# Nanobody swaps against excinuclease ABC subunit C

The target is excinuclease ABC subunit C from Ignavibacteriota, possibly a single domain of it.

Target sequence: METFFTYIIFSPSKNRFYVGSTNDIQRRLNEHNSGQTKSTRPGKPWNLVFLKEFSSKSEAMKLEIKIKKRGIKRFLNDIQPG

Starting nanobody, numbered sequentially along the chain: QVQLVESGGGLVQAGGSLRLSCAVSGRIFSDDYVGWFRQAPGKEREFVATIRLSGGLTLYADSVKGRFTISRDTAKNMVFLQMNSLKIEDTALYYCAVNALSGGILTLFAENFKYWGQGTQVTVSS

The two are predicted to dock like this:
């Protein structure tokens, strides 16, 4: 059974968030931090700040889209424990 | 209510090894994460490693990859951090913590870990 993830990463040097989805979070994080993803290369190193597991790709992508529409920073504030 | 008790810290020479233990008691769910953080004097608390109690997904800070291994014994509600090839830079107070977010959500911000132990000191000497 394949697992899918929605994730958010943060660059302290660029003060920037990035949201994505993947079926392999460890590999994807390594790709961002080794400079293999062009759009995130300037902001490395990136810190994982959010992860949510799903059993389907479509559900992971739906959450990614929701986060993009809400705004990443605002979404993170929404989920903070009290 | 969740309680965490760390043990296994101490003084070790550079290149040596230590195994930290975290005894977790209270209300823990299988989709929770247990993590290790550390804080050196004058520095902010930093993420070290985390493990999902169900399925065993592990994540590591880049500074400890290949040297530290996080593991769990779910029958005993124990989480361990095996620290090998220790460096002077690994000197810190090490904390075990439980992520407070439900539904299998993980964040690595320290403020999103609701329950913390009191810490165990690791000191690496030359």
């Amino acid at each position: 059974m394949e697992t899918f993830f929605t994730y958010i990463i943060f660059s302290p040097s660029k003060n920037r968030f990035y949201v994505g989805s993947t079926n392999d979070i460890q590999r994807r994080l390594n790709e961002h931090n080794s400079g293999q993803t062009k759009s995130t290369r300037p902001g490395k190193p990136w810190n994982l700040v959010f992860l949510k597991e799903f059993s389907s790709k479509s559900e992971a992508m739906k959450l990614e889209i929701k986060i993009k529409k809400r705004g990443i920073k605002r979404f993170l504030n929404d989920i903070q424990p009290g | 209510q969740v309680q965490l008790v760390e043990s296994g810290g101490g003084l070790v020479q550079a290149g040596g090894s230590l195994r930290l233990s975290c005894a977790v008691s209270g209300r823990i769910f299988s989709d929770d994460y247990v993590g290790w953080f550390r804080q050196a004097p004058g520095k902010e608390r930093e993420f070290v490693a985390t493990i999902r109690l169900s399925g065993g997904l592990t994540l590591y800070a880049d500074s400890v990859k290949g040297r530290f291994t996080i593991s769990r014994d779910t029958a005993k509600n124990m989480v361990f951090l095996q620290m090998n090839s220790l460096k002077i830079e690994d000197t810190a107070l090490y904390y075990c913590a439980v992520n407070a977010l439900s539904g299998g959500i993980l964040t690595l911000f320290a403020e999103n870990f609701k329950y913390w132990g009191q810490g165990t000191q690791v000191t690496v000497s030359s």

All structures and binding effects here come from computational prediction, and none has been measured in a lab.

## 1. Y33N/F109Y

The binder's Y33 (CDR1) grazes target L51, and its F109 (CDR3) packs against target V49. The predicted verdict on Y33N/F109Y is reduced binding. The mutant cannot be placed reliably on the target, so its contacts are unknown. Both swaps add polarity beside hydrophobic residues, which may be the cost.

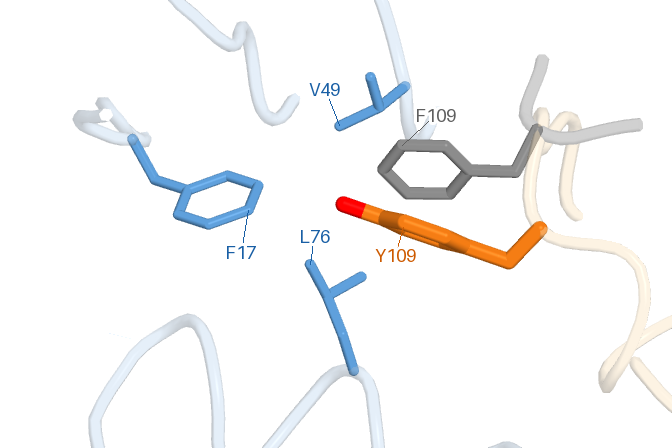
F109Y near target F17, V49 and L76, with the old side chain gray, the new one orange and target residues blue. These views use one predicted model apiece and draw its polar contacts as dashes; the description keeps to bonds found in a majority of the models.

## 2. Y33M/L59F

Y33 again is changed, along with L59 (CDR2), which lightly touches target I25, Q26, L48 and L51. When you put Y33M/L59F into the binder, predicted affinity falls. No dependable pose emerges. Both new residues are hydrophobic, so shape may matter here as well as polarity.

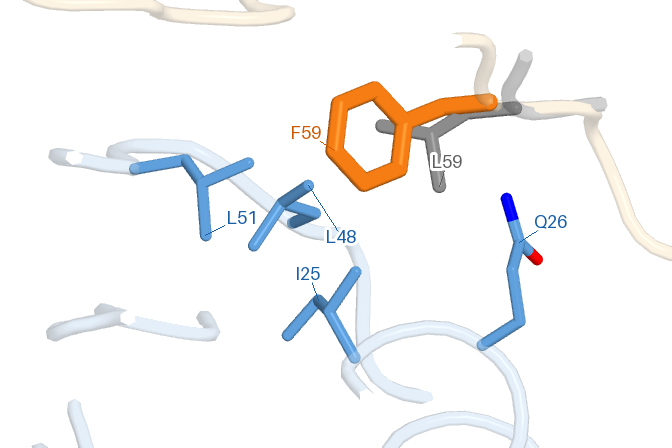
L59F beside target I25, Q26, L48 and L51.

## 3. L57Q/L106N

L57 (CDR2) rests on target F5, while L106 (CDR3) packs against target L51 and shares a backbone hydrogen bond with it. With L57Q/L106N, modelled binding deteriorates versus the starting design. The pose is again uncertain, and polar amides probably stand in poorly for leucines on these nonpolar surfaces.

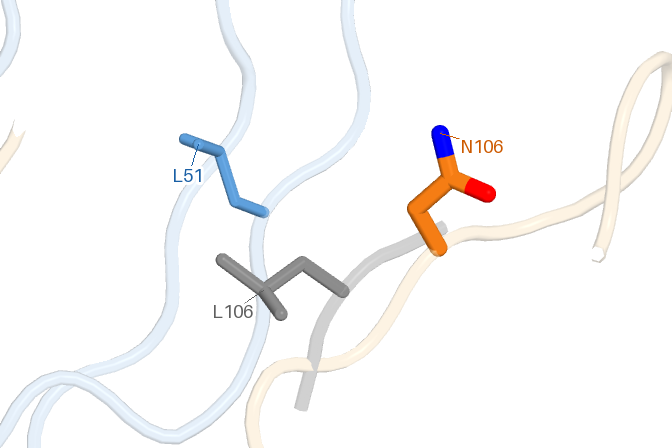
L106N next to target L51.

## 4. L108T/E111R

In CDR3, L108 packs against target L48, and E111 brushes target Q80 and P81. When L108T/E111R is applied, binding is predicted to strengthen greatly, and this mutant becomes the best design so far.

T108 hydrogen-bonds to the backbone of target L48, pairs backbone to backbone with target V49 and packs against it. R111 hydrogen-bonds to the backbone of target L76. Nearby, binder I105, T107 and F109 gain packing on target K52, I79 and L76 respectively. Threonine favors extended backbones and may help CDR3 lie along the target's strand, while arginine has the reach to donate a hydrogen bond to the helix. Neither swap can be credited alone.

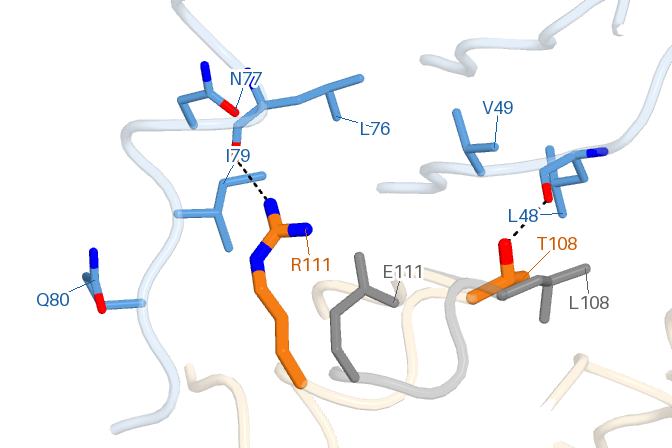
L108T/E111R with target L48, V49, L76, N77, I79 and Q80.

## 5. R52Y/R111V

The binder's R52 (CDR2) forms a salt bridge with target E53, and R111 bonds to the target's L76 backbone. The R52Y/R111V variant shows sharply reduced binding in the prediction. It has no trustworthy pose, plausibly because tyrosine lacks the charge for the bridge and valine has no side-chain hydrogen-bond donor.

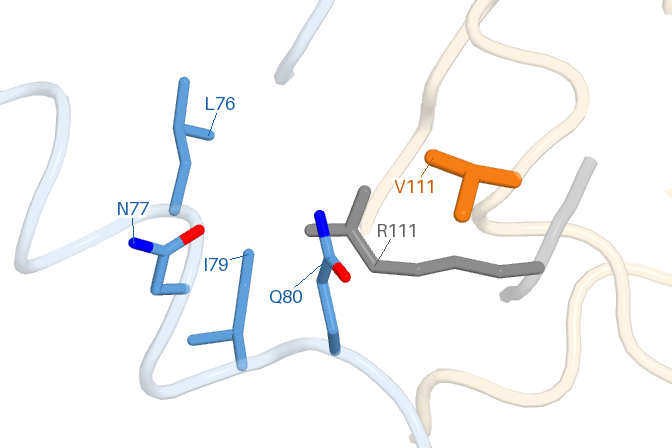
R111V near target L76, N77, I79 and Q80.

## 6. L57A/A100F

L57 now packs against target F5 and I25, and A100 (CDR3) just reaches target G82. The computed verdict on L57A/A100F is much weaker binding. No binding position is well supported. Alanine may leave a gap at 57, or phenylalanine may crowd the target's tail.

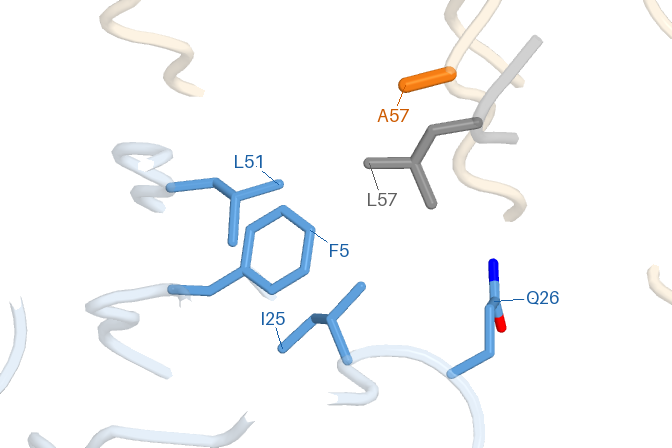
L57A with target F5, I25, Q26 and L51.

## 7. L57W/L101I

This mutant changes L57, on target F5 and I25, and L101 (CDR3), on target I79. When you put L57W/L101I into the binder, predicted affinity drops steeply.

I101 keeps the contact with target I79, but W57 trades target F5 for L51. The binder also loses the packing of L59 on target I25 and of T107 on target I79, plus the hydrogen bond from framework K65 to target N30. The large indole may shift CDR2 out of place.

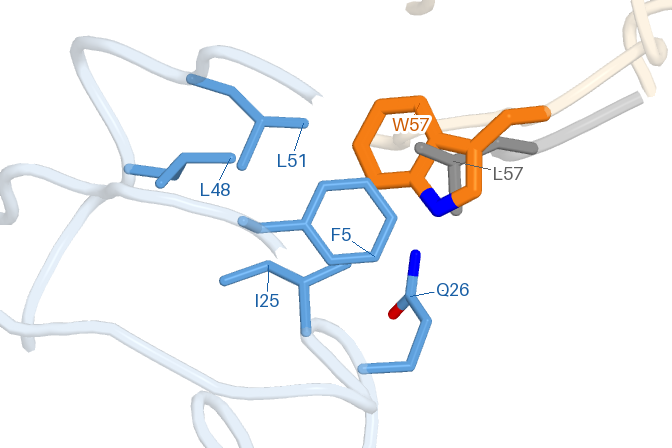
L57W among target F5, I25, Q26, L48 and L51.

## 8. R111E/N112D

R111 bonds to the target's L76 backbone, and neighboring N112 skims target I79, Q80 and P81. With R111E/N112D, modelled binding falls far below the best design so far.

E111 only grazes target Q80 and P81, D112 packs on P81, and binder T107 leaves target I79. Glutamate cannot donate arginine's hydrogen bond, which probably contributes to the loss.

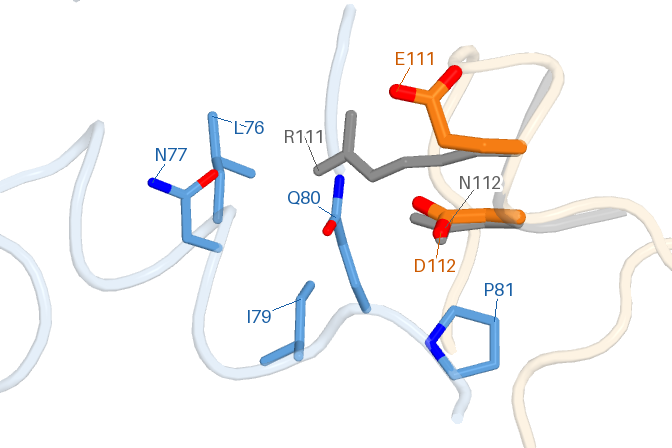
R111E/N112D beside target L76, N77, I79, Q80 and P81.

## 9. A100N/F109G

A100 sits at the edge of target G82, while F109 covers target V49 and L76. When A100N/F109G is applied, binding is expected to weaken greatly.

Neither new residue holds a steady contact. The R52 salt bridge, the K65 hydrogen bond and L101's packing on target I79 also disappear. Removing a ring that spans strand and helix may loosen the whole interface.

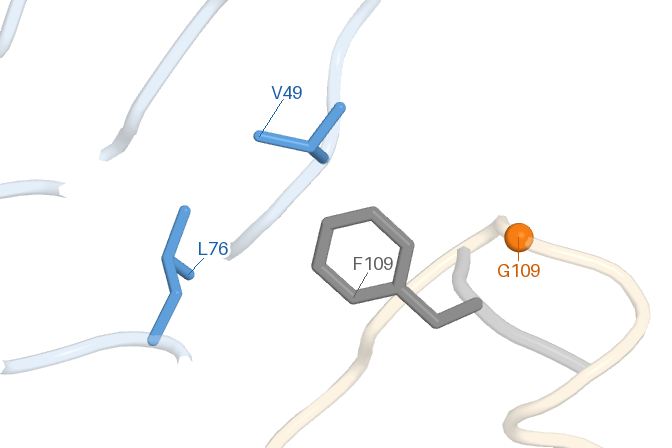
F109G with target V49 and L76.

## 10. L59H/L106F

L59 now packs against target I25 and L48, and L106 lies on target L51. The L59H/L106F variant shows reduced predicted binding.

H59 keeps only target L48. F106 retains its hold on target L51 and adds L48, and binder Y33, R52 and N112 also gain contacts. However, T108 loses its bond to the target's L48 backbone, K65 loses its hydrogen bond and T107 leaves target I79. The new rings may gain contacts at the price of disturbing the existing fit.

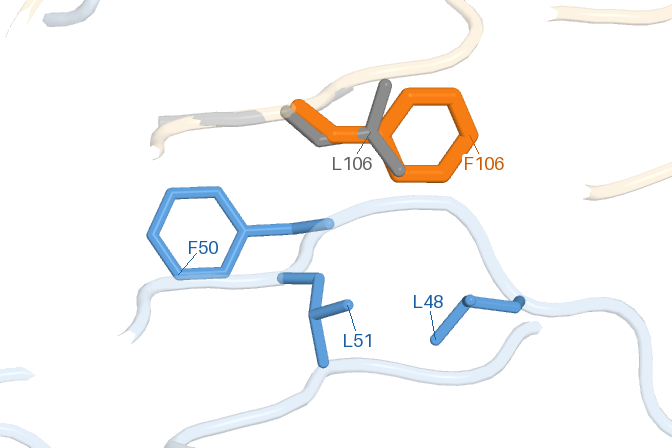
L106F against target L48, F50 and L51.

## 11. L57Y/I105Q

L57 touches target F5 and I25, and I105 (CDR3) packs against target F50 and K52. The predicted verdict on L57Y/I105Q is greatly reduced binding.

Both new residues keep the old partners, Y57 adds target L51, and binder L59 loses target I25. These small changes do not explain so large a drop, though glutamine may suit the ring of target F50 less well than isoleucine.

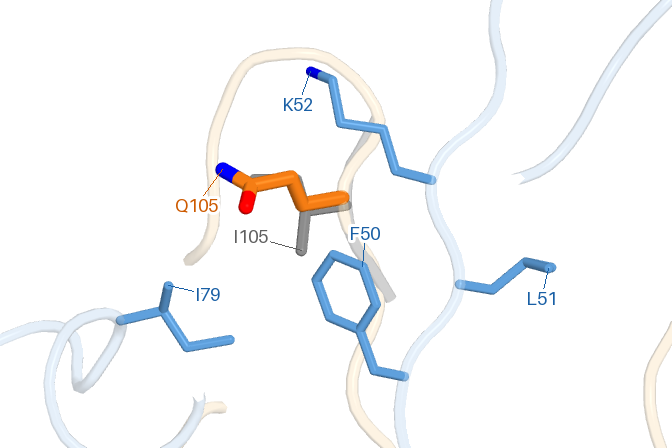
I105Q near target F50, L51, K52 and I79.

## 12. N99G/N112D

N99 (CDR3) has no stable target contact, and N112 skims target I79, Q80 and P81. When you put N99G/N112D into the binder, predicted affinity roughly holds, and the swaps are not kept.

G99 makes no steady contact and D112 stays peripheral. Binder L57 and L59 gain target L51, and R111 bonds to target Q80. Meanwhile L59 leaves target I25, and the hydrogen bonds from T58 and K65 to target Q26 and N30 vanish, so gains and losses may cancel. D112 being tolerated here points toward R111E as the main problem in mutant 8.

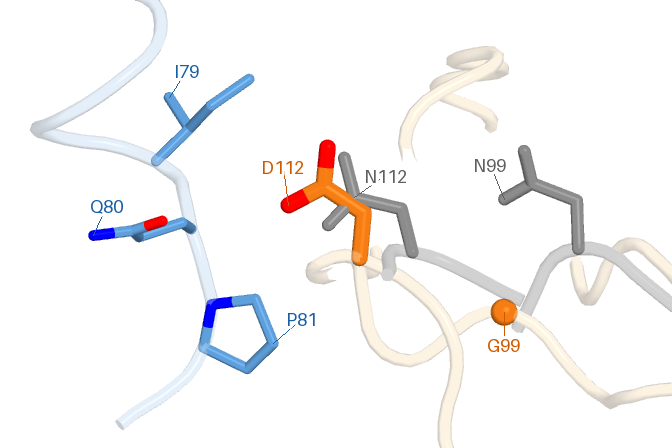
N99G/N112D with target I79, Q80 and P81.

## 13. L59A/R111G

L59 rests on target I25 and L48, and R111 bonds to the target's L76 backbone. With L59A/R111G, computed binding deteriorates versus the best design so far.

A59 barely reaches target L48, and G111 only brushes target Q80 and P81. Binder N112 gains a bond to the target's I79 backbone, but L57, T58 and K65 lose their hold on target F5, Q26 and N30. Both replacements are probably too short to do the old jobs.

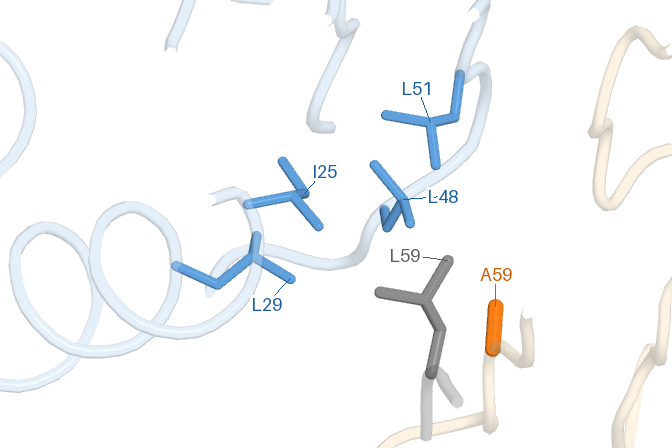
L59A with target I25, L29, L48 and L51.

## 14. G55N/N112D

G55 (CDR2) makes no steady contact, and N112 lightly touches target I79, Q80 and P81. When G55N/N112D is applied, predicted binding strengthens, making this the best design so far.

N55 hydrogen-bonds to target E53, D112 packs on target P81 and R111 packs on target Q80. The K65 hydrogen bond and T107's contact with target I79 are lost. A second partner for the carboxylate of target E53 is a plausible source of the gain, since N112D brought no improvement in its earlier pairings, but neither swap is tested alone.

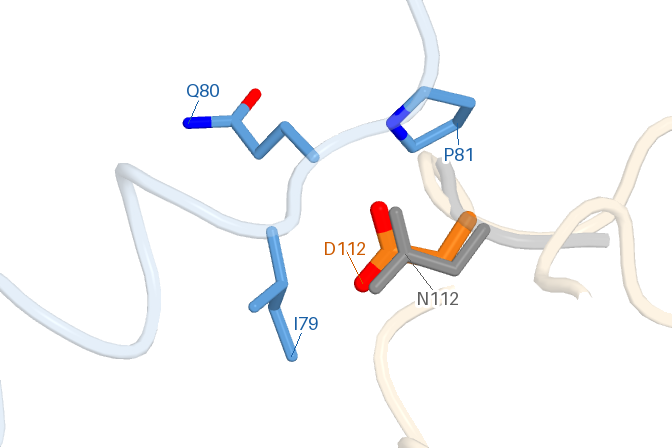
N112D beside target I79, Q80 and P81.

## 15. F29S/D32K

F29 and D32 lie in CDR1, and neither has a steady target contact. The F29S/D32K variant shows improved binding in the model and takes over as the best design so far.

S29 and K32 make no steady contact either. Elsewhere, L57 gains packing on target E53, and K65 recovers its bond to target N30. Any effect appears indirect, perhaps through loop shape or charge, and the contacts do not settle which.

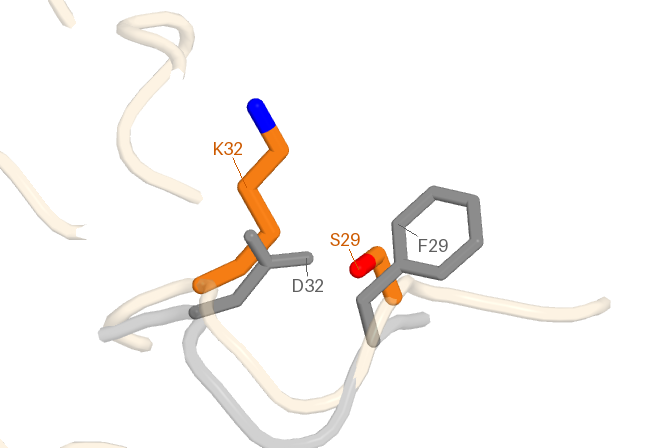
F29S/D32K, with no target residue close enough to draw.

## 16. L59V/L106I

L59 now packs against target I25, L48 and L51, and L106 still pairs with and packs on target L51. The modelled verdict on L59V/L106I is reduced binding.

I106 preserves both interactions, but V59 reaches only target L48, and the K65 hydrogen bond is lost. Valine seems too short to span the patch that leucine covers.

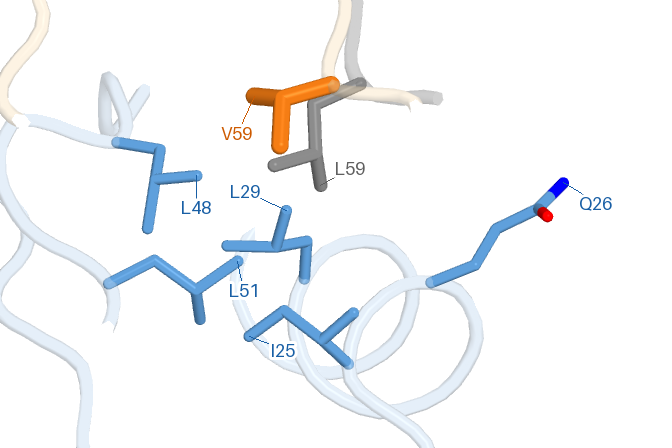
L59V among target I25, Q26, L29, L48 and L51.

## 17. R52N/L57H

R52 forms the salt bridge with target E53, and L57 packs against target F5 and E53. When you put R52N/L57H into the binder, predicted affinity falls sharply.

N52 has no steady contact, and H57 bonds to target E53 but leaves F5. Binder T58, L59 and K65 lose target Q26, I25 and N30 respectively. One new hydrogen bond apparently cannot replace a charge pair and hydrophobic packing.

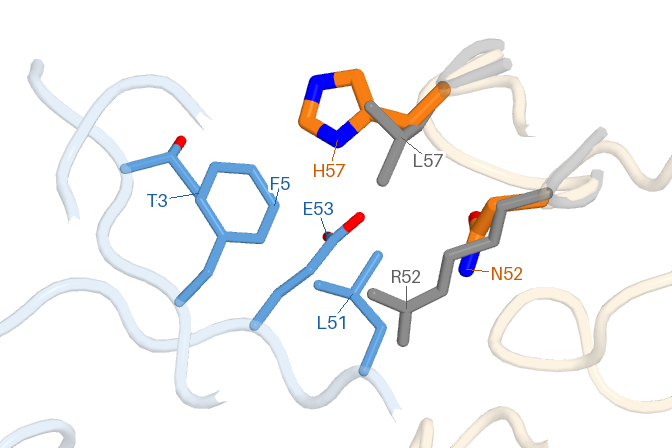
R52N/L57H near target T3, F5, L51 and E53.

## 18. R111H/D112P

R111 packs on target Q80 and D112 on target P81. With R111H/D112P, computed binding drops far below the best design so far.

H111 moves onto target P81, which P112 only grazes. Binder Y33 gains contacts with target E53 and L101 with target F50, but N55 and L57 lose target E53, and L59 loses target L48. Histidine's shorter reach or proline's rigid backbone may reposition the binder enough to affect CDR2.

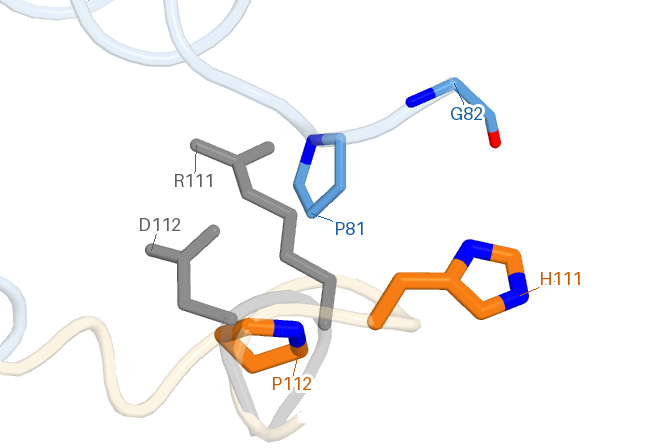
R111H/D112P near target P81 and G82, with the old binder laid onto the new pose.

## The resulting design

The best design overall is mutant 15, carrying F29S/D32K/G55N/L108T/E111R/N112D. It is predicted to bind far better than the start, with a confidently modelled interface.

Final sequence: QVQLVESGGGLVQAGGSLRLSCAVSGRISSDKYVGWFRQAPGKEREFVATIRLSNGLTLYADSVKGRFTISRDTAKNMVFLQMNSLKIEDTALYYCAVNALSGGILTTFARDFKYWGQGTQVTVSS

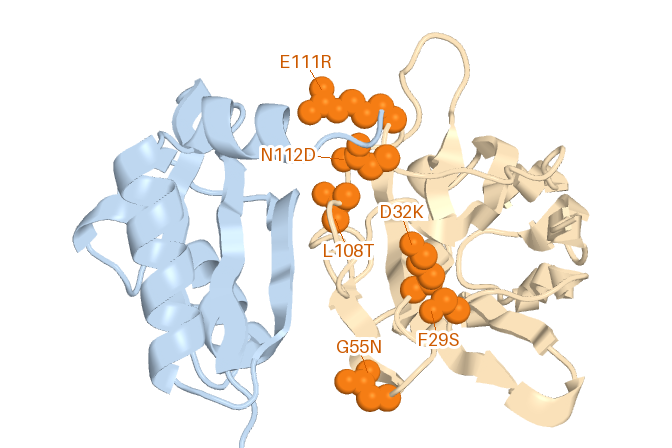
The final complex, with the target pale blue, the binder pale orange and side chains that differ from the start as orange spheres.

## What the target wants

The predictions favor a CDR3 that runs along the target's L48–K52 strand, held by backbone hydrogen bonds from binder G103, L106 and T108. Hydrophobic side chains fill in around it: I105 on target F50 and K52, L106 on target L51, F109 on target V49 and L76, and L101 on target I79–P81. The largest predicted gain pairs threonine at 108 with arginine at 111, which ends up against target Q80. Aspartate fits at 112.

In CDR2, the predictions favor arginine at 52 and asparagine at 55 as partners for target E53. They also favor medium-sized leucines at 57 and 59 to cover target F5, I25, L48 and L51. Hydrogen bonds from binder T58 and K65 to target Q26 and N30 complete that side.

Every mutant that replaces binder Y33, R52, L57, L59, L106, F109 or R111 fares worse, although swaps always come in pairs and individual blame is uncertain. The predictions argue against removing either arginine, against putting smaller, aromatic or polar residues in place of the CDR2 leucines, and against treating extra contacts as proof of a better fit.